# Side-chain swaps in a nanobody against an alanine racemase N-terminal domain protein

The starting design was a 124-residue nanobody set against a largely loop-built face of an alanine racemase N-terminal domain-containing protein from Gammaproteobacteria. All structures and outcomes here were computed, not measured.

Target: MTDIALNESLGYSYAQARERLRSALEDAGRAKDAAKLLAVSKTKPAAMIRQAWQLGQREFGENYLQEALEKQTELADLDGIVWHFIGPLQSNKTRSVAEHFDWVHSVDRLKIAKRLSEQRPTHLAPLNICLQVNVSREESKAGVLPEEVVELAKQVATLPNLHLRGLMAIPAPAEVSTLSASH

Starting nanobody: QVQLQESGGGLVQAGGSLKLSCTASGLTSSIDYMGWFRQIARKKREFVASINLSTGHTNYLDSVKGRFIISRDDAKNTLYLQMNSLKPEDTAVYYCAAIDGLGNNYGRNGYDYWGQGTQVTVSS

Modelled complex:
Amino acid sequence: MTDIALNESLGYSYAQARERLRSALEDAGRAKDAAKLLAVSKTKPAAMIRQAWQLGQREFGENYLQEALEKQTELADLDGIVWHFIGPLQSNKTRSVAEHFDWVHSVDRLKIAKRLSEQRPTHLAPLNICLQVNVSREESKAGVLPEEVVELAKQVATLPNLHLRGLMAIPAPAEVSTLSASH
Amino acid sequence: QVQLQESGGGLVQAGGSLKLSCTASGLTSSIDYMGWFRQIARKKREFVASINLSTGHTNYLDSVKGRFIISRDDAKNTLYLQMNSLKPEDTAVYYCAAIDGLGNNYGRNGYDYWGQGTQVTVSS
């Protein structure tokens, strides 16, 4: 796909996403700024992020640490990017995430939160944290069980250099939504 | 709209002290963090100190640790920076900043609200 053709396709898709968000907020009776669009940019080249930035997008979500760090370097000339880490976070990667991201959505245990707290540079704003909840209750899925989330939140809320903002969850697969009358 | 107003800056000799104040007004929600930044001549704005208003936890720039003390008076919605043993290197415009608990993280450096700044000049 040429740069011209990519730019035209991205512009259309971005406008559609913005319109869907605007319409949903209006239908729900919510303020225009009650929600924000997070552009998930995993596996996308820095050139696409730059094009989205030129269209006004500032919030970008990345799943893979090394890919994200390389793109951050390539995009260092752009102002106002808010980097979200949304992928699985292992203990050996917490320092890089604490140093280079603004949000982490995938905190699901106290050990990770403590490492992020200790490793967040004091000259940066507190790292924004969402707790990931395993709403499906599947053992193979990431996230803390719903009944455990309040205690984790209380513990995380006391940690320095973090700002607990809320929860993150990945919905159950579509077969859950096909529940019919068992009758 | 939240507004932050700094005061207490001025000219002081090296070794002297100043106490900066920052009064918040227009609050419609809780402020979770507040901090002080400074800007020395055409350089980037530098972190000086912060406080978590829920836990009381504080952070300081290493070069001011032990000389500067951040504190607050919740009844007056006022943040303070006591600056002791001042050095010529502390000369800067000092800014107050705040993070809204319900904010959208639109602010620069991750702080939602900023004051206008107050000049501190330390003569040798």

Numbering is sequential along each chain, not an antibody scheme. CDR1 lay against the target's P126, L162 and H163, while CDR2 met its P160, N161 and T122. CDR3 stretched from the target's A125 and P126 to R165 and K36, and framework F47 rested on target T122 and H123. Each variant was built on the incumbent, the best design so far.

## I99→F and Y106→L

For binding, I99→F with Y106→L was predicted to be strongly detrimental. In CDR3, I99 had packed against target P126 and Y106 against target K36. The variant had no reliable pose, so neither the added ring nor the lost one could be blamed individually.

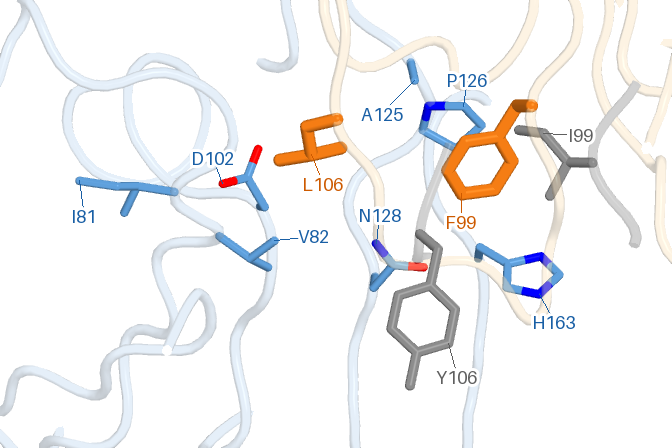
I99→F and Y106→L with target V82, D102 and P126; old side chains are gray, new ones orange and target residues blue. Dashes in these pictures mark polar contacts in a single prediction; the text counts only contacts that most of the models share.

## Y33→M, I99→M and Y106→W

The Y33→M, I99→M, Y106→W variant was predicted to bind far less tightly than the incumbent. Y33 in CDR1 had packed on target P126 and H163 and hydrogen-bonded to the L162 backbone. Flexible methionines may have suited the rigid proline poorly, but without a dependable pose, and with tryptophan added too, that remained conjecture.

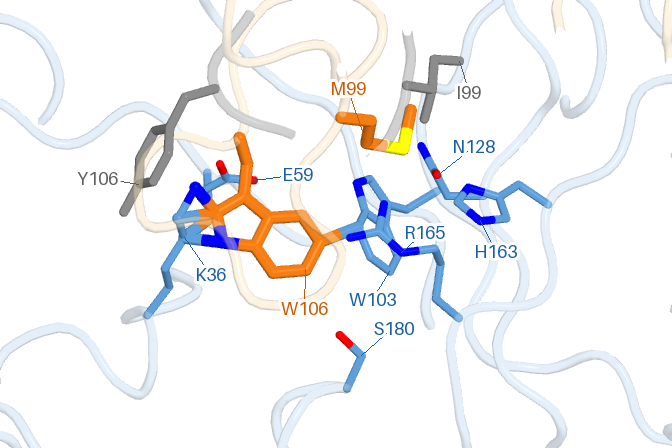
Y106→W and I99→M with target K36, W103 and H163.

## Y33→E, N104→G and G110→A

With Y33→E, N104→G and G110→A, modelled binding was much weaker. A charge replaced the ring against target P126, the side chain lying on target K36 disappeared, and a glycine that had grazed target A125 gained a methyl. No convincing placement emerged to separate these effects.

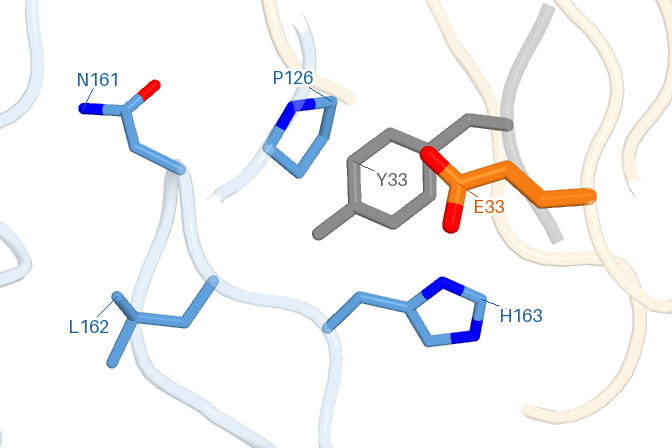
Y33→E with target P126, L162 and H163.

## Y33→F

Predicted binding after Y33→F was better, and this variant became the incumbent. The ring still packed on target P126 and H163, while the hydrogen bond to the L162 backbone went with the hydroxyl. Burying a hydroxyl means stripping away its water, and perhaps that bond had not repaid the cost.

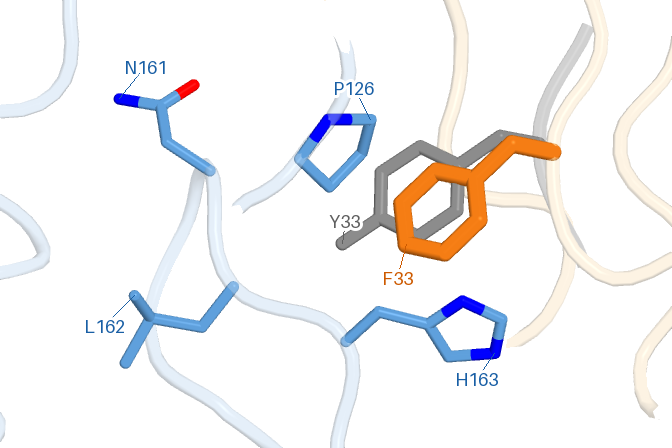
Y33→F with target P126, L162 and H163.

## F33→Q, N59→E and G101→N

Together, F33→Q, N59→E and G101→N were computed to be severely destabilizing for binding. Beyond losing the ring, the variant altered N59 in CDR2, which had packed on target T122 and hydrogen-bonded to N161, and G101 in CDR3, whose backbone had bonded to target R165. Its pose was too uncertain to interpret.

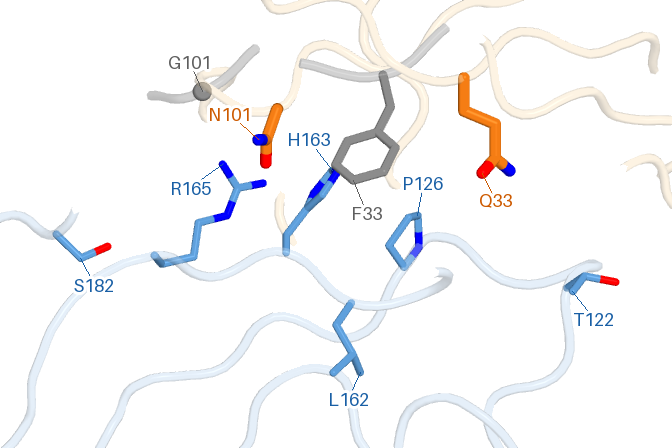
G101→N and F33→Q with target P126, H163 and R165.

## N105→Y and G110→K

The pair N105→Y and G110→K sharply reduced predicted affinity. In CDR3, N105 had only brushed target V82, D102, W103 and N128, and G110 had skimmed target A125. Larger residues may have crowded the loop or changed its shape, though no trustworthy pose showed this.

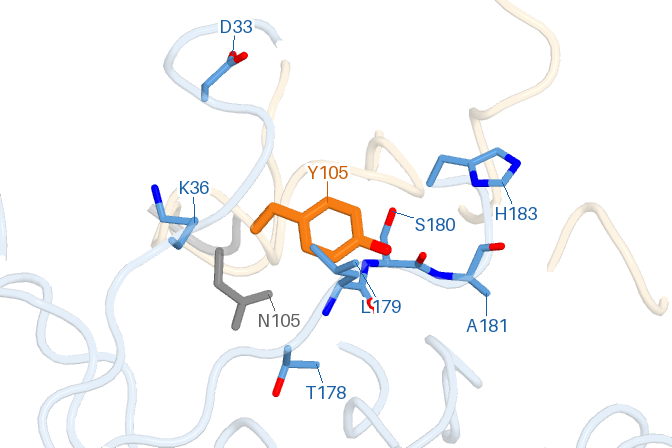
N105→Y, with the variant laid onto the earlier design's pose, and target D33, K36 and L179.

## I99→L and G103→D

In the model, I99→L with G103→D was highly detrimental to binding. Leucine moved the branch point of the side chain against target P126, and aspartate replaced a glycine lightly touching target R165. A salt bridge might have seemed plausible, but the complex never settled into a credible arrangement.

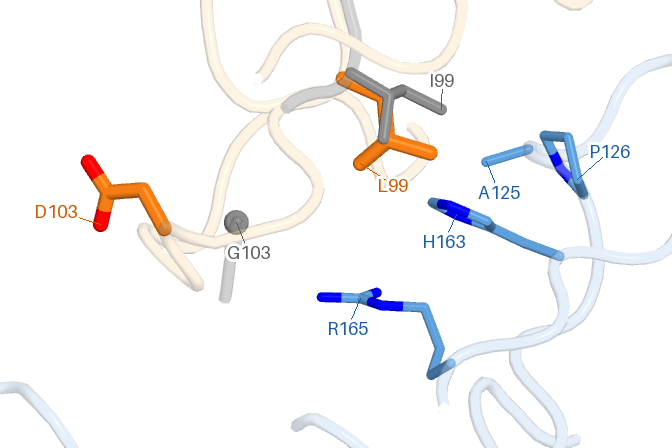
I99→L and G103→D with target P126 and R165.

## I99→N

The I99→N variant was expected to bind far less tightly than the incumbent. Asparagine gave up the packing on target P126 and merely grazed A125. The rest of CDR3 shifted: N104 and Y106 stopped packing on target K36, although N104 now hydrogen-bonded to it, N105 packed on target D102, and N109 bonded to the target's H123 backbone. This lone swap suggested that isoleucine's nonpolar contact helped seat the whole loop.

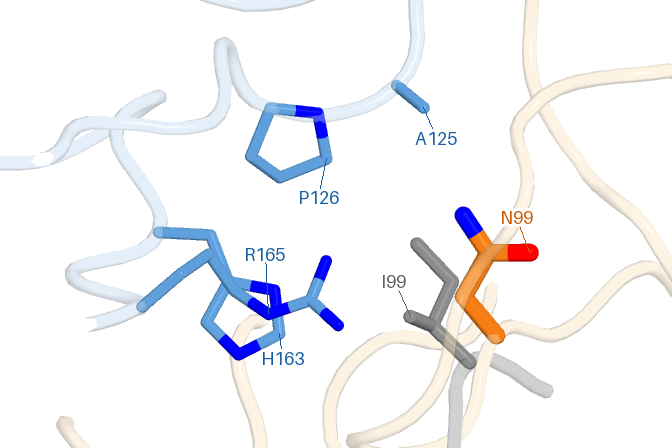
I99→N with target A125 and P126.

## F33→Y and G101→A

For F33→Y with G101→A, computed binding was much weaker. The tyrosine packed on target P126 but no longer on H163, while A101 kept the backbone bond to target R165. The lost histidine contact may have mattered, but neither swap was isolated here.

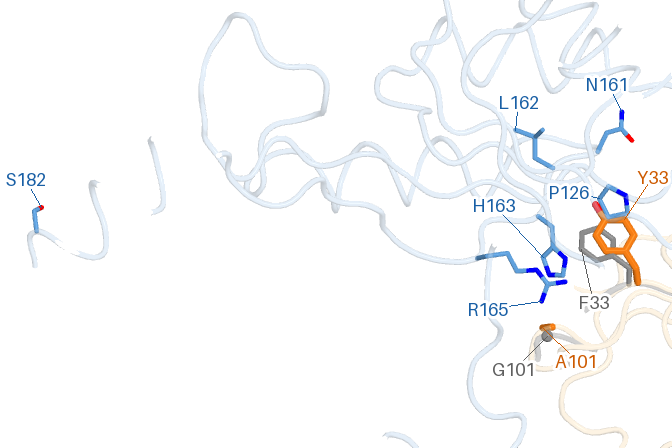
F33→Y and G101→A with target P126, H163 and R165.

## G101→P, L102→F and N104→K

Predicted binding after G101→P, L102→F and N104→K was far worse. P101 kept the backbone bond to target R165 and added packing on H163. L102 had packed on target H183, whereas F102 only brushed R165. K104 still lay against target K36, so repulsion between like charges was one possible cost, and proline's restriction of the loop another.

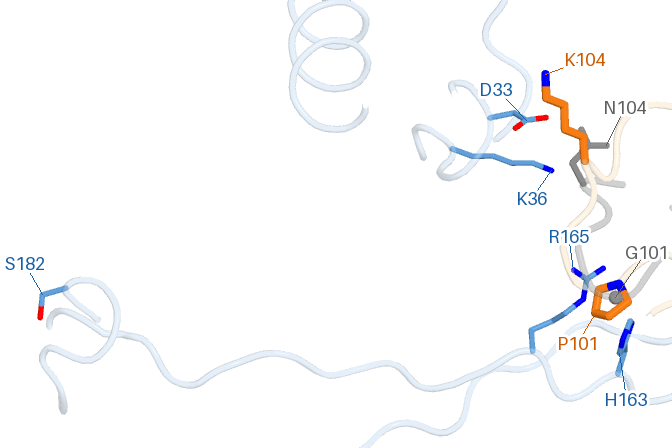
N104→K and G101→P with target K36, H163 and R165.

## G101→H and N104→V

G101→H with N104→V was predicted to be roughly neutral for binding, and the incumbent stayed. H101 preserved the backbone bond to target R165, so that contact did not require glycine. V104 kept the packing on target K36 and added a backbone hydrogen bond, without evident net benefit.

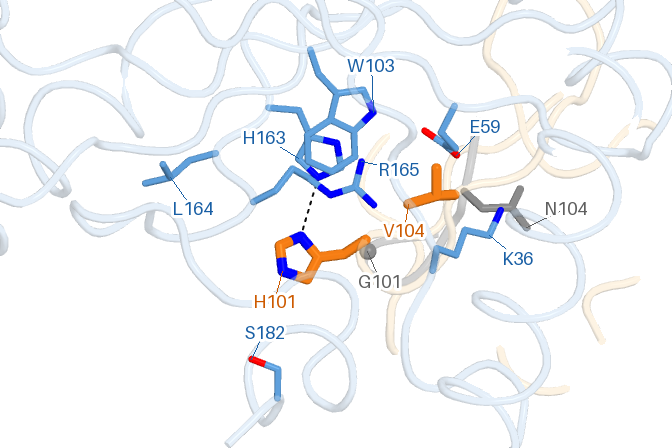
N104→V and G101→H with target K36 and R165.

## N52→K and N104→I

The pair N52→K and N104→I enhanced predicted affinity and was carried forward. N52 in CDR2 had made no steady contact, but lysine reached the target backbone at A157, L159 and L162. Its ammonium group would suit the carbonyls exposed where a helix ends. I104 spread its packing from target K36 onto D33, A34 and A35, and bonded to K36 through its backbone. Either swap could have driven the gain, which came despite binder D32 losing its hydrogen bond and packing with target H163.

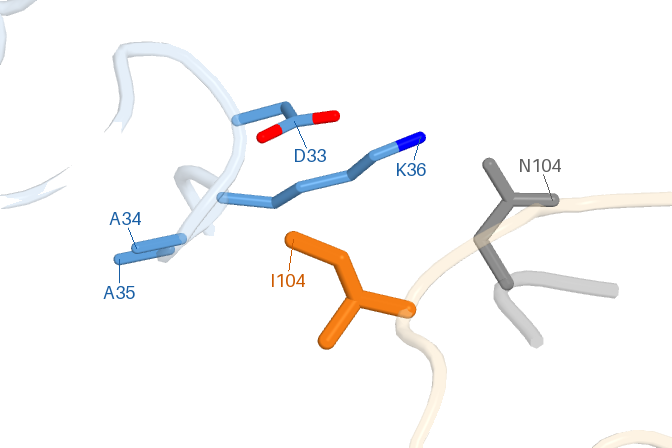
N104→I with target D33, A34, A35 and K36.

## N59→L

For binding, N59→L was computed to be strongly detrimental. Leucine kept the packing on target T122, which framework F47 now also contacted, but could not hydrogen-bond to target N161. Since the two side chains are similar in size, the amide's polar contact was probably what counted.

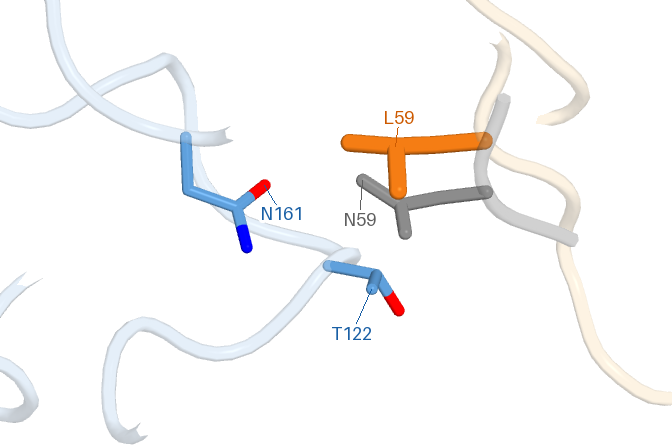
N59→L with target T122 and N161.

## K52→L and G101→L

The K52→L, G101→L variant was predicted to bind far less tightly, and had no reliable pose. Leucine could not supply lysine's bonds to the target backbone at A157, L159 and L162. That was a plausible cause, although the new bulk at binder position 101, beside target R165, could also have contributed.

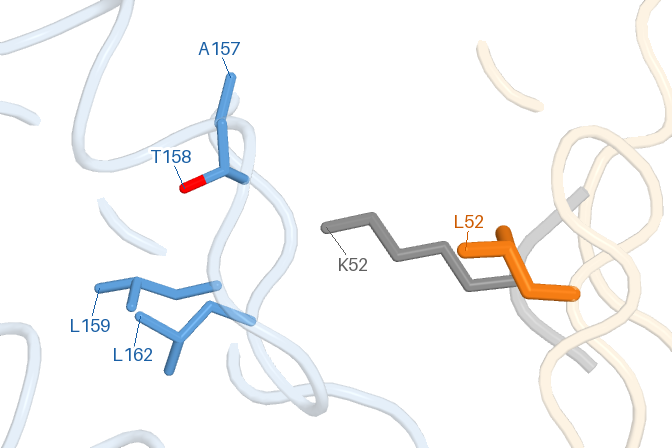
K52→L with target A157, L159 and L162.

## S54→L, L102→Y and G103→S

With S54→L, L102→Y and G103→S, modelled binding was stronger, and all three passed into the incumbent. S54 in CDR2 had lacked a steady contact, whereas leucine packed on target A157. Neighboring T55 gained packing on target T158, and D32 recovered its contacts with target H163. Y102, like the leucine before it, only grazed target R165, and S103 retained the backbone bond to it. The nonpolar contact on the helix end offered the clearest explanation, but no swap was tested alone.

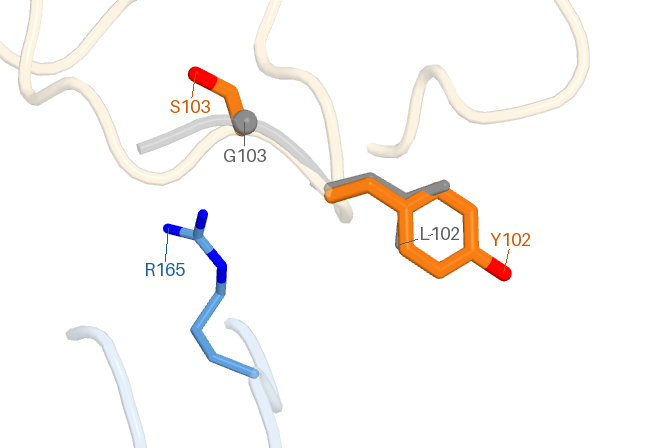
L102→Y and G103→S with target R165.

## F33→Y

Predicted binding after F33→Y was worse, so phenylalanine stayed. Tyrosine kept the packing on target P126 and H163, added L162, and hydrogen-bonded to the N161 and L162 backbone. Nearby, K52 gained packing on target T158 and L159 but lost its bond to the L159 backbone, and L54 also packed on T158. Despite the extra contacts, the hydroxyl again appeared costly, perhaps through burial or by disturbing the lysine.

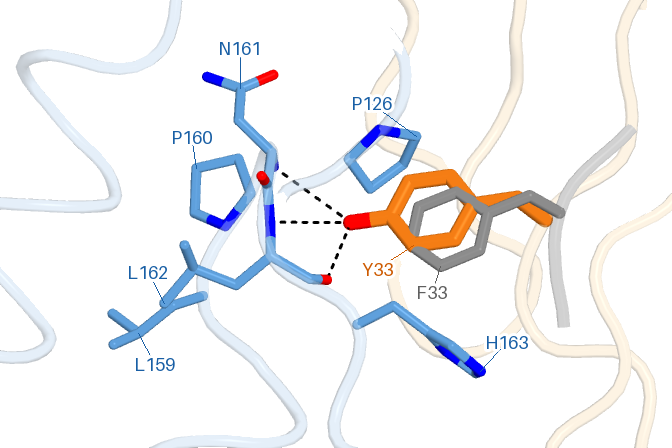
F33→Y with target P126, N161, L162 and H163.

## The final design and what the target wants

The best design carried Y33→F, N52→K, S54→L, L102→Y, G103→S and N104→I. It was predicted to bind far better than the start, with a confidently modelled interface.

Final nanobody: QVQLQESGGGLVQAGGSLKLSCTASGLTSSIDFMGWFRQIARKKREFVASIKLLTGHTNYLDSVKGRFIISRDDAKNTLYLQMNSLKPEDTAVYYCAAIDGYSINYGRNGYDYWGQGTQVTVSS

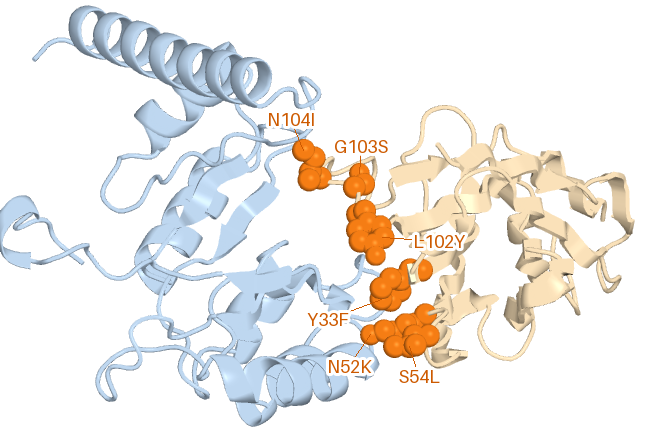
The final complex, with the target pale blue, the binder pale orange and side chains differing from the start as orange spheres.

The predictions favored nonpolar packing around target P126, from phenylalanine at binder position 33 and isoleucine at 99, together with an amide at 59 facing target N161. Single swaps supported each of these.

From combined swaps, they also favored lysine at 52 for the target's A157, L159 and L162 backbone, leucine at 54 against A157, and isoleucine at 104 along A34 to K36. Target R165 was held through the CDR3 backbone. Binder D32 on target H163, and Y106, now packing on target V82 and D102 and hydrogen-bonding to the latter, added support.

The predictions disfavored tyrosine at 33, asparagine at 99 and leucine at 59. More tentatively, they argued against losing the ring at 33 or the lysine at 52, placing lysine beside target K36, or enlarging binder positions 105 and 110. Extra hydrogen bonds alone did not ensure better predicted binding.